# A nanobody against a RelE/ParE family toxin

The surface this nanobody covers is mostly helix, with a strand and the C-terminal tail alongside, and it mixes hydrophobic side chains with glutamines and charged residues. It belongs to a type II toxin-antitoxin system RelE/ParE family toxin from a Poribacteria bacterium. Every structure and binding outcome here is a computed prediction, and none comes from an experiment.

Target sequence: MAQARVVFYRERSGQVPIQKWLEDLPKQHRRKCQLAIENLQKVGHRLKHPHVHRLTDGIYELRTRFGTNQYRILYFWYGSTIAVLTHGIAKKSSAVPQNEVQRARRRKRDFEQNPSLHTQEIG

Starting nanobody: QVQLQESGGGLVQAGGSLRLSCTYSGQNVLILAMGWFRQAPGKERETVATIGFLSSRPQYADAVKGRFTISRDNAKDTVYLEMNSLKPEDTAVYYCASATIRRRGITFDNWGQGTQVTVSS

A model of the two together, with the target as the first chain:
Amino acid sequence: MAQARVVFYRERSGQVPIQKWLEDLPKQHRRKCQLAIENLQKVGHRLKHPHVHRLTDGIYELRTRFGTNQYRILYFWYGSTIAVLTHGIAKKSSAVPQNEVQRARRRKRDFEQNPSLHTQEIG
Amino acid sequence: QVQLQESGGGLVQAGGSLRLSCTYSGQNVLILAMGWFRQAPGKERETVATIGFLSSRPQYADAVKGRFTISRDNAKDTVYLEMNSLKPEDTAVYYCASATIRRRGITFDNWGQGTQVTVSS
Repeated sequence: MAQARVVFYRERSGQVPIQKWLEDLPKQHRRKCQLAIENLQKVGHRLKHPHVHRLTDGIYELRTRFGTNQYRILYFWYGSTIAVLTHGIAKKSSAVPQNEVQRARRRKRDFEQNPSLHTQEIG
Repeated sequence: QVQLQESGGGLVQAGGSLRLSCTYSGQNVLILAMGWFRQAPGKERETVATIGFLSSRPQYADAVKGRFTISRDNAKDTVYLEMNSLKPEDTAVYYCASATIRRRGITFDNWGQGTQVTVSS
């Protein structure tokens, strides 16, 4: 059994960017994103293209869509079993914008320096 | 705010079965889990079963394990509690609740009105 533990990235302020992003989505779109997150939790590192894509510096994108809306949830691994979801984006072009990748990299660095501060448990 | 509506309670003989339903609507909040809770007269409310919306595995109180099954149907926005081999000590008001992120954990902070289950001997 190679399940992952999924957590949300929590900012020092206490805010949880992926939570706010999910709550702002229309219900059916949010449901698709939640199913993708559940699949990542169940399958862990075995989850492959086309459901995930490796970006740079240990940043991955979890991929889903509803209709013509393409969604990406950026995440990284901490240790071998924890997937940390940094934030979500609605993809407007063929690639995730570099500023969003850099945001995920900064969050990864912050998390690695103080995991307990930046962990939001989700169940 | 999430609206929860329970149904399916009633009177049943010991050894019988019931299926409770909880529909949820009006979601502008991320629901991370739903659960069934119960409260018998003069007792504290207790957890019966929970199911995560981002988790693959339900959790059960020891007293109901093997007899009750919680499940969800996302297409119908409904969570069920299938109750089998009912005993008189299962008599209680059963509440559906939903959980959101609060502080560093999740909290069941939204509750239905409850549905009565009565098991006669």

Numbering runs sequentially along each chain, not by an antibody scheme. At the start, binder L30 in CDR1 rests against target F8, Q19, L22, E23 and Q34, and binder L54 in CDR2 meets target F8, Q34 and I37. CDR3 lies along the target's tail, around Q120 and I122. From the binder's framework, R72 forms a salt bridge with target E38, and D77 pairs with target K27 and R31. Each design is built on the running best, initially this sequence, and all swaps are in the binder.

## CDR1 and the helical face

What L30N + S55T + R103I + I106Y does to predicted binding is weaken it sharply. The binder can no longer be placed reliably on the target, so there are no new contacts to read. Putting a polar asparagine where leucine covered target F8 and L22 is a plausible cause, but the other three swaps may share the blame.

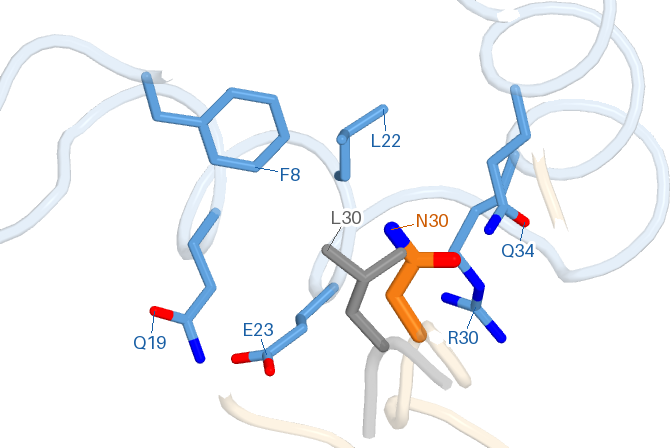
L30N, laid onto the earlier design's pose near target F8, Q19, L22, E23 and Q34, with the old side chain gray, the new one orange and target residues blue. Each close-up shows one of several predicted models, with close polar atoms joined by dashes; only those that persist from model to model count as bonds in the text.

Should the binder carry L30T alone, its affinity for the target is expected to fall. Of the leucine's partners, threonine keeps only target E23. CDR3 changes too, with binder I101 trading target F8 for V16. The short, branched side chain probably cannot reach the hydrophobic surface that leucine covers.

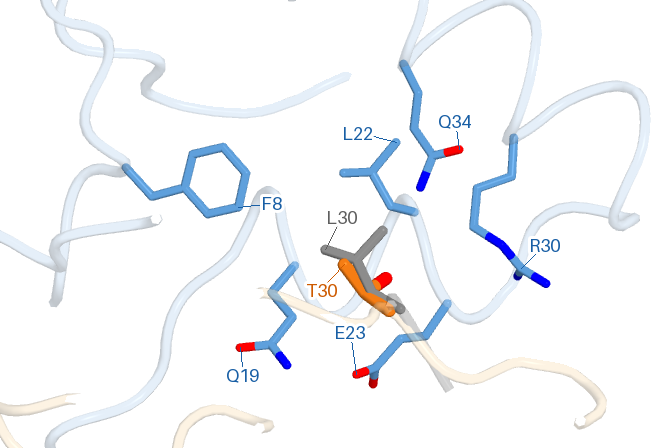
L30T beside target F8, Q19, L22, E23, R30 and Q34.

Engineered into the running best, L30P + L32R + L54V + S56Q loosens modelled binding. Binder P30 and R32 find no stable partner, and V54 holds target I37 and E38 but gives up F8 and Q34. The pose shifts, with binder Q56 bonding to the backbone of target V6 and binder R104 losing its hydrogen bonds to the target. Removing three contacting leucines seems to cost more than the new contacts repay. The starting sequence remains the running best.

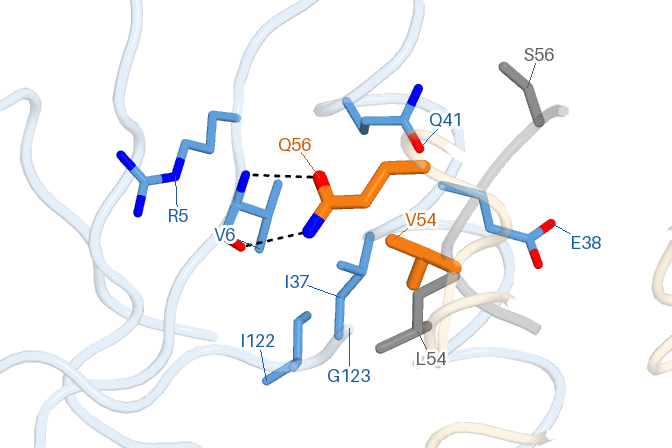
L54V + S56Q with target V6, I37, E38, Q41 and I122.

## CDR2, CDR1 and the patch around target F8

With L54F, predicted binding goes up. The phenylalanine keeps target Q34 and I37 and reaches I122 in the tail, although in this model it lacks the leucine's contact with target F8. The larger ring likely fills the space between helix and tail more completely. This design becomes the running best.

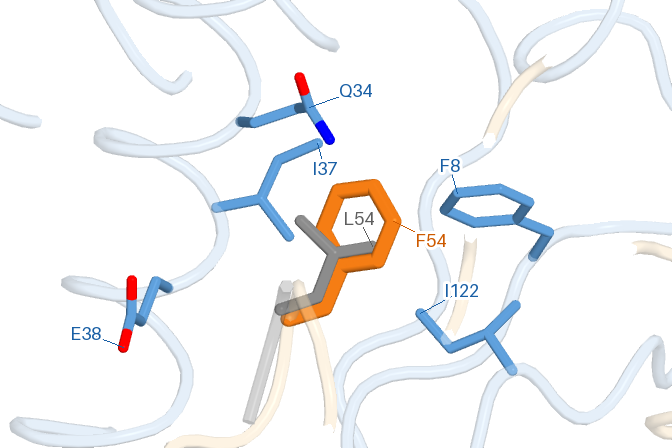
L54F among target F8, Q34, I37, E38 and I122.

F54L + S56K renders the binder less potent in the prediction. Leucine still touches target Q34 and I122 but exchanges I37 for E38, while the lysine only grazes target E38 and Q41 and forms no salt bridge. Given the previous design, losing the ring is the simplest explanation, and binder F54 stays.

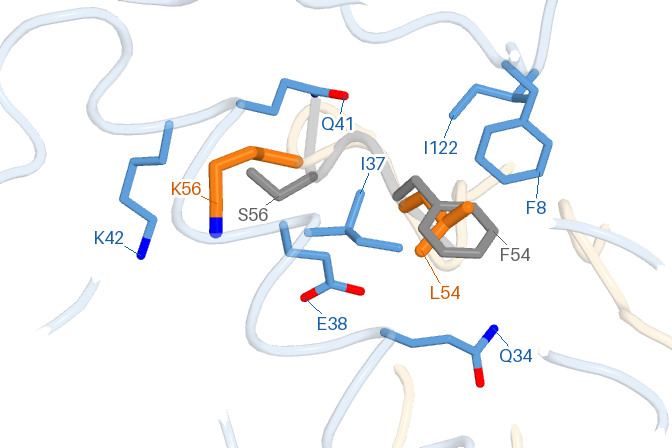
F54L + S56K with target Q34, I37, E38, Q41 and I122.

The computed effect of N28T + L32W + F54T + I106T is to weaken binding. Binder W32 spreads over target F8, Q19, Q120 and I122, and binder T54 hydrogen-bonds to target Q41. However, positions 54 and 106 both let go of target I122, the pose shifts, and the salt bridge from binder R72 to target E38 breaks. Position 28 stays peripheral. The smaller side chains at 54 and 106 may outweigh anything the tryptophan offers, and none of these swaps is kept.

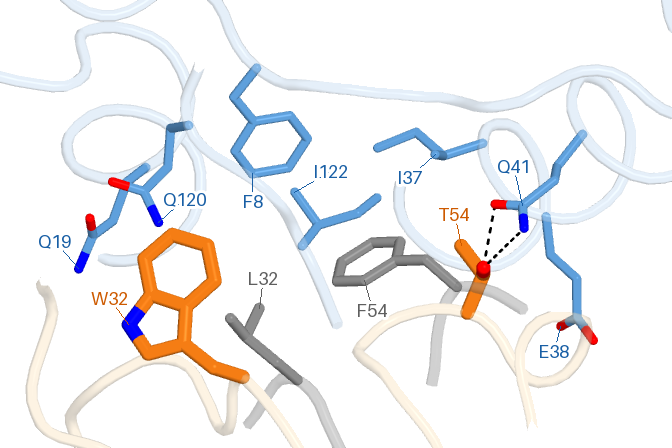
F54T + L32W with target F8, Q19, I37, Q41, Q120 and I122.

Should the binder carry L32Y + R103G, its predicted affinity rises. Where leucine touched only target I122, tyrosine also lies against F8 and Q19 and hydrogen-bonds to Q19. Position 103 merely brushes target Q120 before and after, but neighbouring binder R104 gains a backbone-to-backbone hydrogen bond with target E121. A ring with a polar tip seems well suited to this mixed surface, and glycine may help the loop settle, though their contributions cannot be separated here. Both swaps join F54 in the running best.

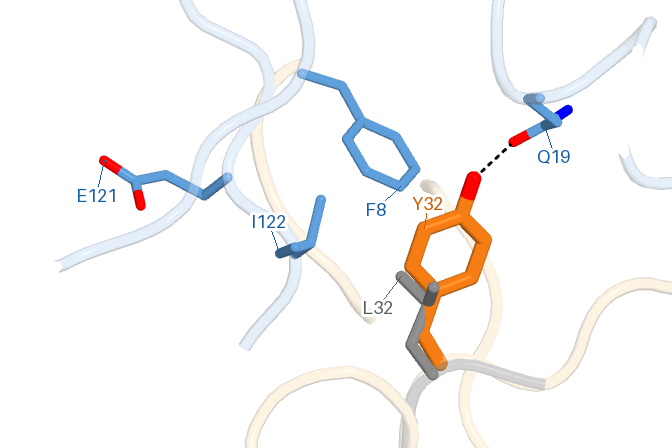
L32Y next to target F8, Q19, E121 and I122.

## CDR3 along the tail, and the CDR2 loop

Introduced into the running best, G105R roughly preserves modelled binding. The glycine's backbone hydrogen bond to target Q120 goes, and the arginine makes no lasting contact. Meanwhile binder R104 loses its bond to target E121 and gains one to the backbone of target T119, which may compensate. The swap is not carried forward.

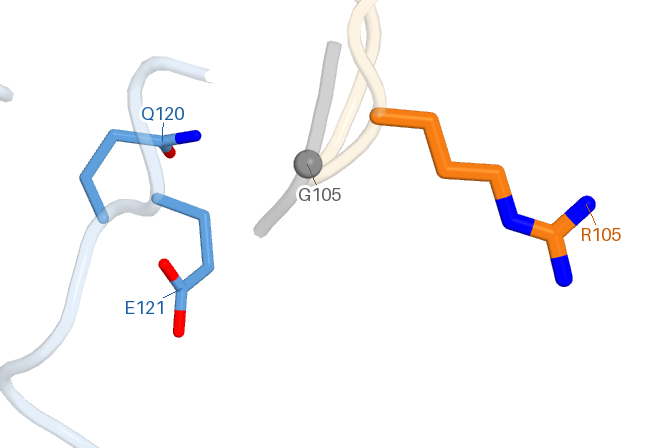
G105R near target Q120 and E121.

With R57I, predicted binding stays put. Arginine only skims target Q3, and isoleucine skims Q3 and Q41. The position appears too far out on the rim for its charge to matter much, and the running best is unchanged.

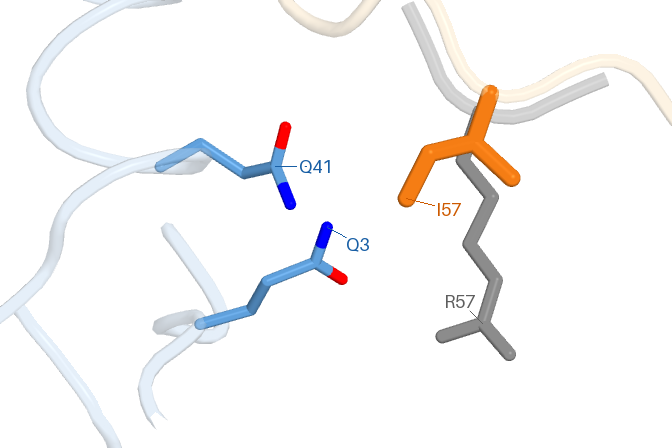
R57I near target Q3 and Q41.

F54L + G103R is predicted to render the binder far less potent. In the running best, binder F54 contacts target F8, L22, Q34, I37 and I122. Leucine keeps I37 and I122 but otherwise turns to target V6, E38 and Q41, and binder R72 loses its salt bridge. The arginine at 103 only brushes target R10 and Q120. Withdrawing the ring from the hydrophobic centre probably does much of the damage, though the arginine may add to it.

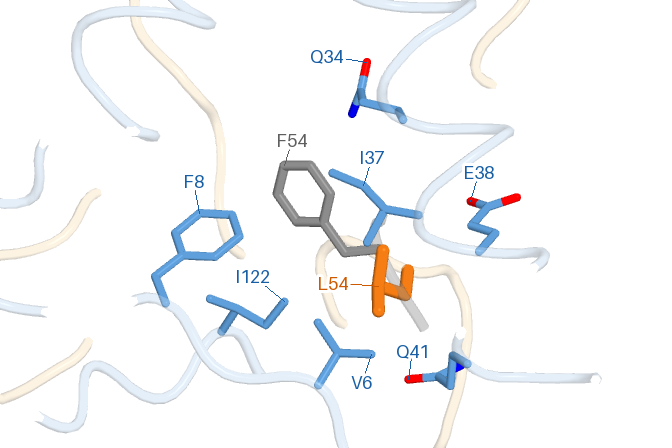
F54L among target V6, F8, Q34, I37, E38, Q41 and I122.

What S55T + I101L does to computed binding is leave it about as it is. Threonine sits against target Q41 just as serine did, and leucine keeps target Q120 while adding Q19. Both are conservative swaps, and the extra contact apparently counts for little here. The running best stays the same.

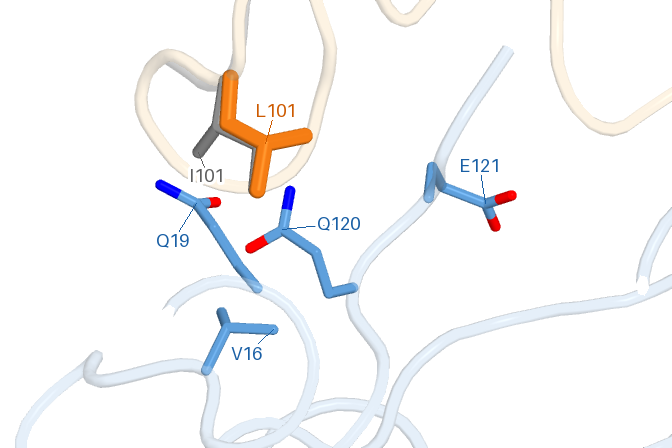
I101L with target V16, Q19, Q120 and E121.

Should the binder carry G103Q, its affinity is expected to drop. The glutamine has no stable partner, and binder R104 loses its backbone bond to target E121. Glycine may allow a loop shape that glutamine disfavors, but G105R lost the same bond without penalty, so the contacts do not fully explain this result. Glycine is retained.

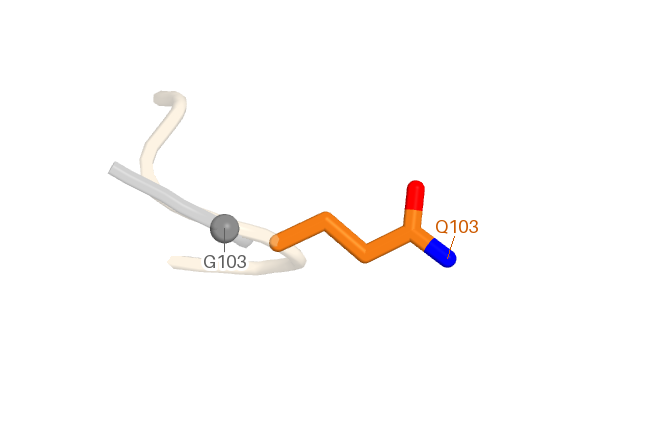
G103Q, with no target residue close enough to be drawn.

## The rim around target Q41 and the neighbouring loops

Built into the running best, Y32I + S55Y + S56T + I101E greatly loosens predicted binding. No trustworthy arrangement of the complex emerges, so only the old contacts offer clues. The swaps remove the tyrosine that bonds to target Q19, add bulk beside target Q41, alter the serine that bonds to target E38, and put a charge where isoleucine lay against target Q120. Any of these could contribute, and all are dropped.

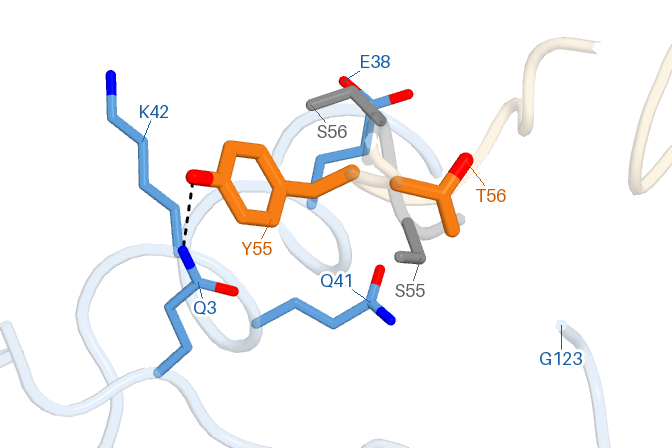
S55Y + S56T with target Q3, E38, Q41, K42 and G123.

With S56Y + G103R, modelled binding holds about level. Position 56 exchanges its hydrogen bond to target E38 for contact with target K42, and the arginine at 103 hardly engages target Q120. Either both swaps are tolerated or one offsets the other, so a side chain at 103 does not always mean a net loss. Neither is adopted.

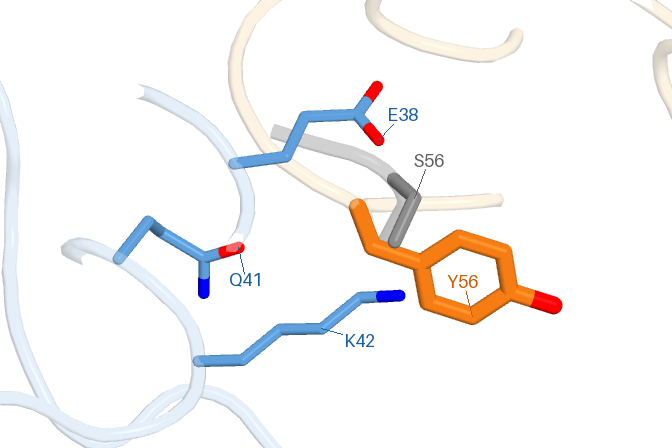
S56Y beside target E38, Q41 and K42.

A33L + S55T + P58I + I101L renders the binder more potent in the prediction. Binder L33 reaches the target's terminal G123, where alanine had no stable contact. Binder T55 touches target I122 as well as Q41, binder L101 adds target Q19, and position 58 still has no steady partner. Since S55T + I101L was neutral by itself, the gain seems to need A33L, P58I or both, perhaps in concert with that pair. Closer packing around the target's tail is a reasonable reading, and all four swaps are kept.

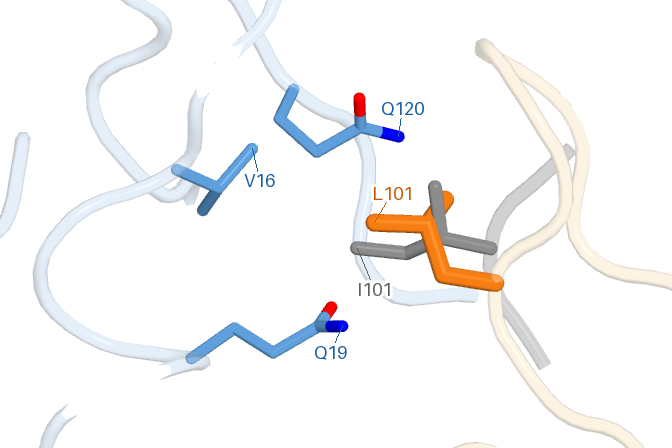
I101L with target V16, Q19 and Q120.

## The whole interface

That design is the best overall, and it is predicted to bind far better than the start, with a confidently modelled interface. It carries L32Y + A33L + L54F + S55T + P58I + I101L + R103G.

Final nanobody: QVQLQESGGGLVQAGGSLRLSCTYSGQNVLIYLMGWFRQAPGKERETVATIGFFTSRIQYADAVKGRFTISRDNAKDTVYLEMNSLKPEDTAVYYCASATLRGRGITFDNWGQGTQVTVSS

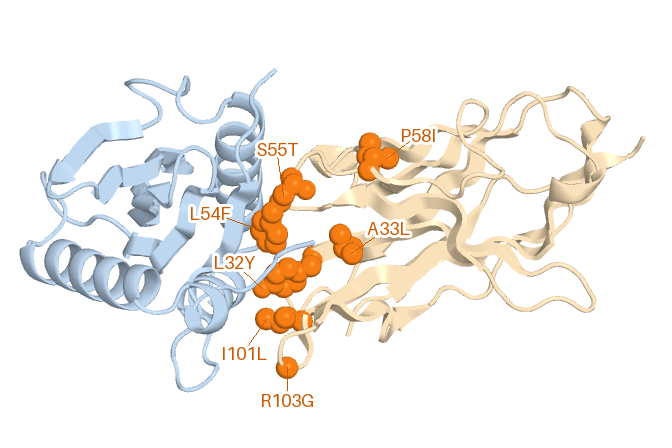
The final complex, with the target pale blue, the binder pale orange and the side chains that differ from the start shown as orange spheres.

The predictions favor a binder that covers the hydrophobic patch formed by target F8, L22, I37 and I122. The clearest evidence is for leucine at binder position 30 and phenylalanine at 54, each supported by a single swap. Tyrosine at 32 complements them by lying on the same patch and hydrogen-bonding to target Q19, although it arrived together with glycine at 103.

Around that centre, the favored design holds the target's tail with aliphatic side chains at binder positions 33, 101 and 106 and with hydrogen bonds from binder R104. It also keeps the framework salt bridges from binder R72 and D77 to target E38 and K27. Glycine is preferred to glutamine at binder position 103, while 57 and 105 each tolerate a very different residue.

The models argue against short polar side chains at binder position 30 and against giving up the ring at 54. They also counsel against replacing several hydrophobic contact residues at once, since those designs shift or lose their pose and are predicted to bind more weakly.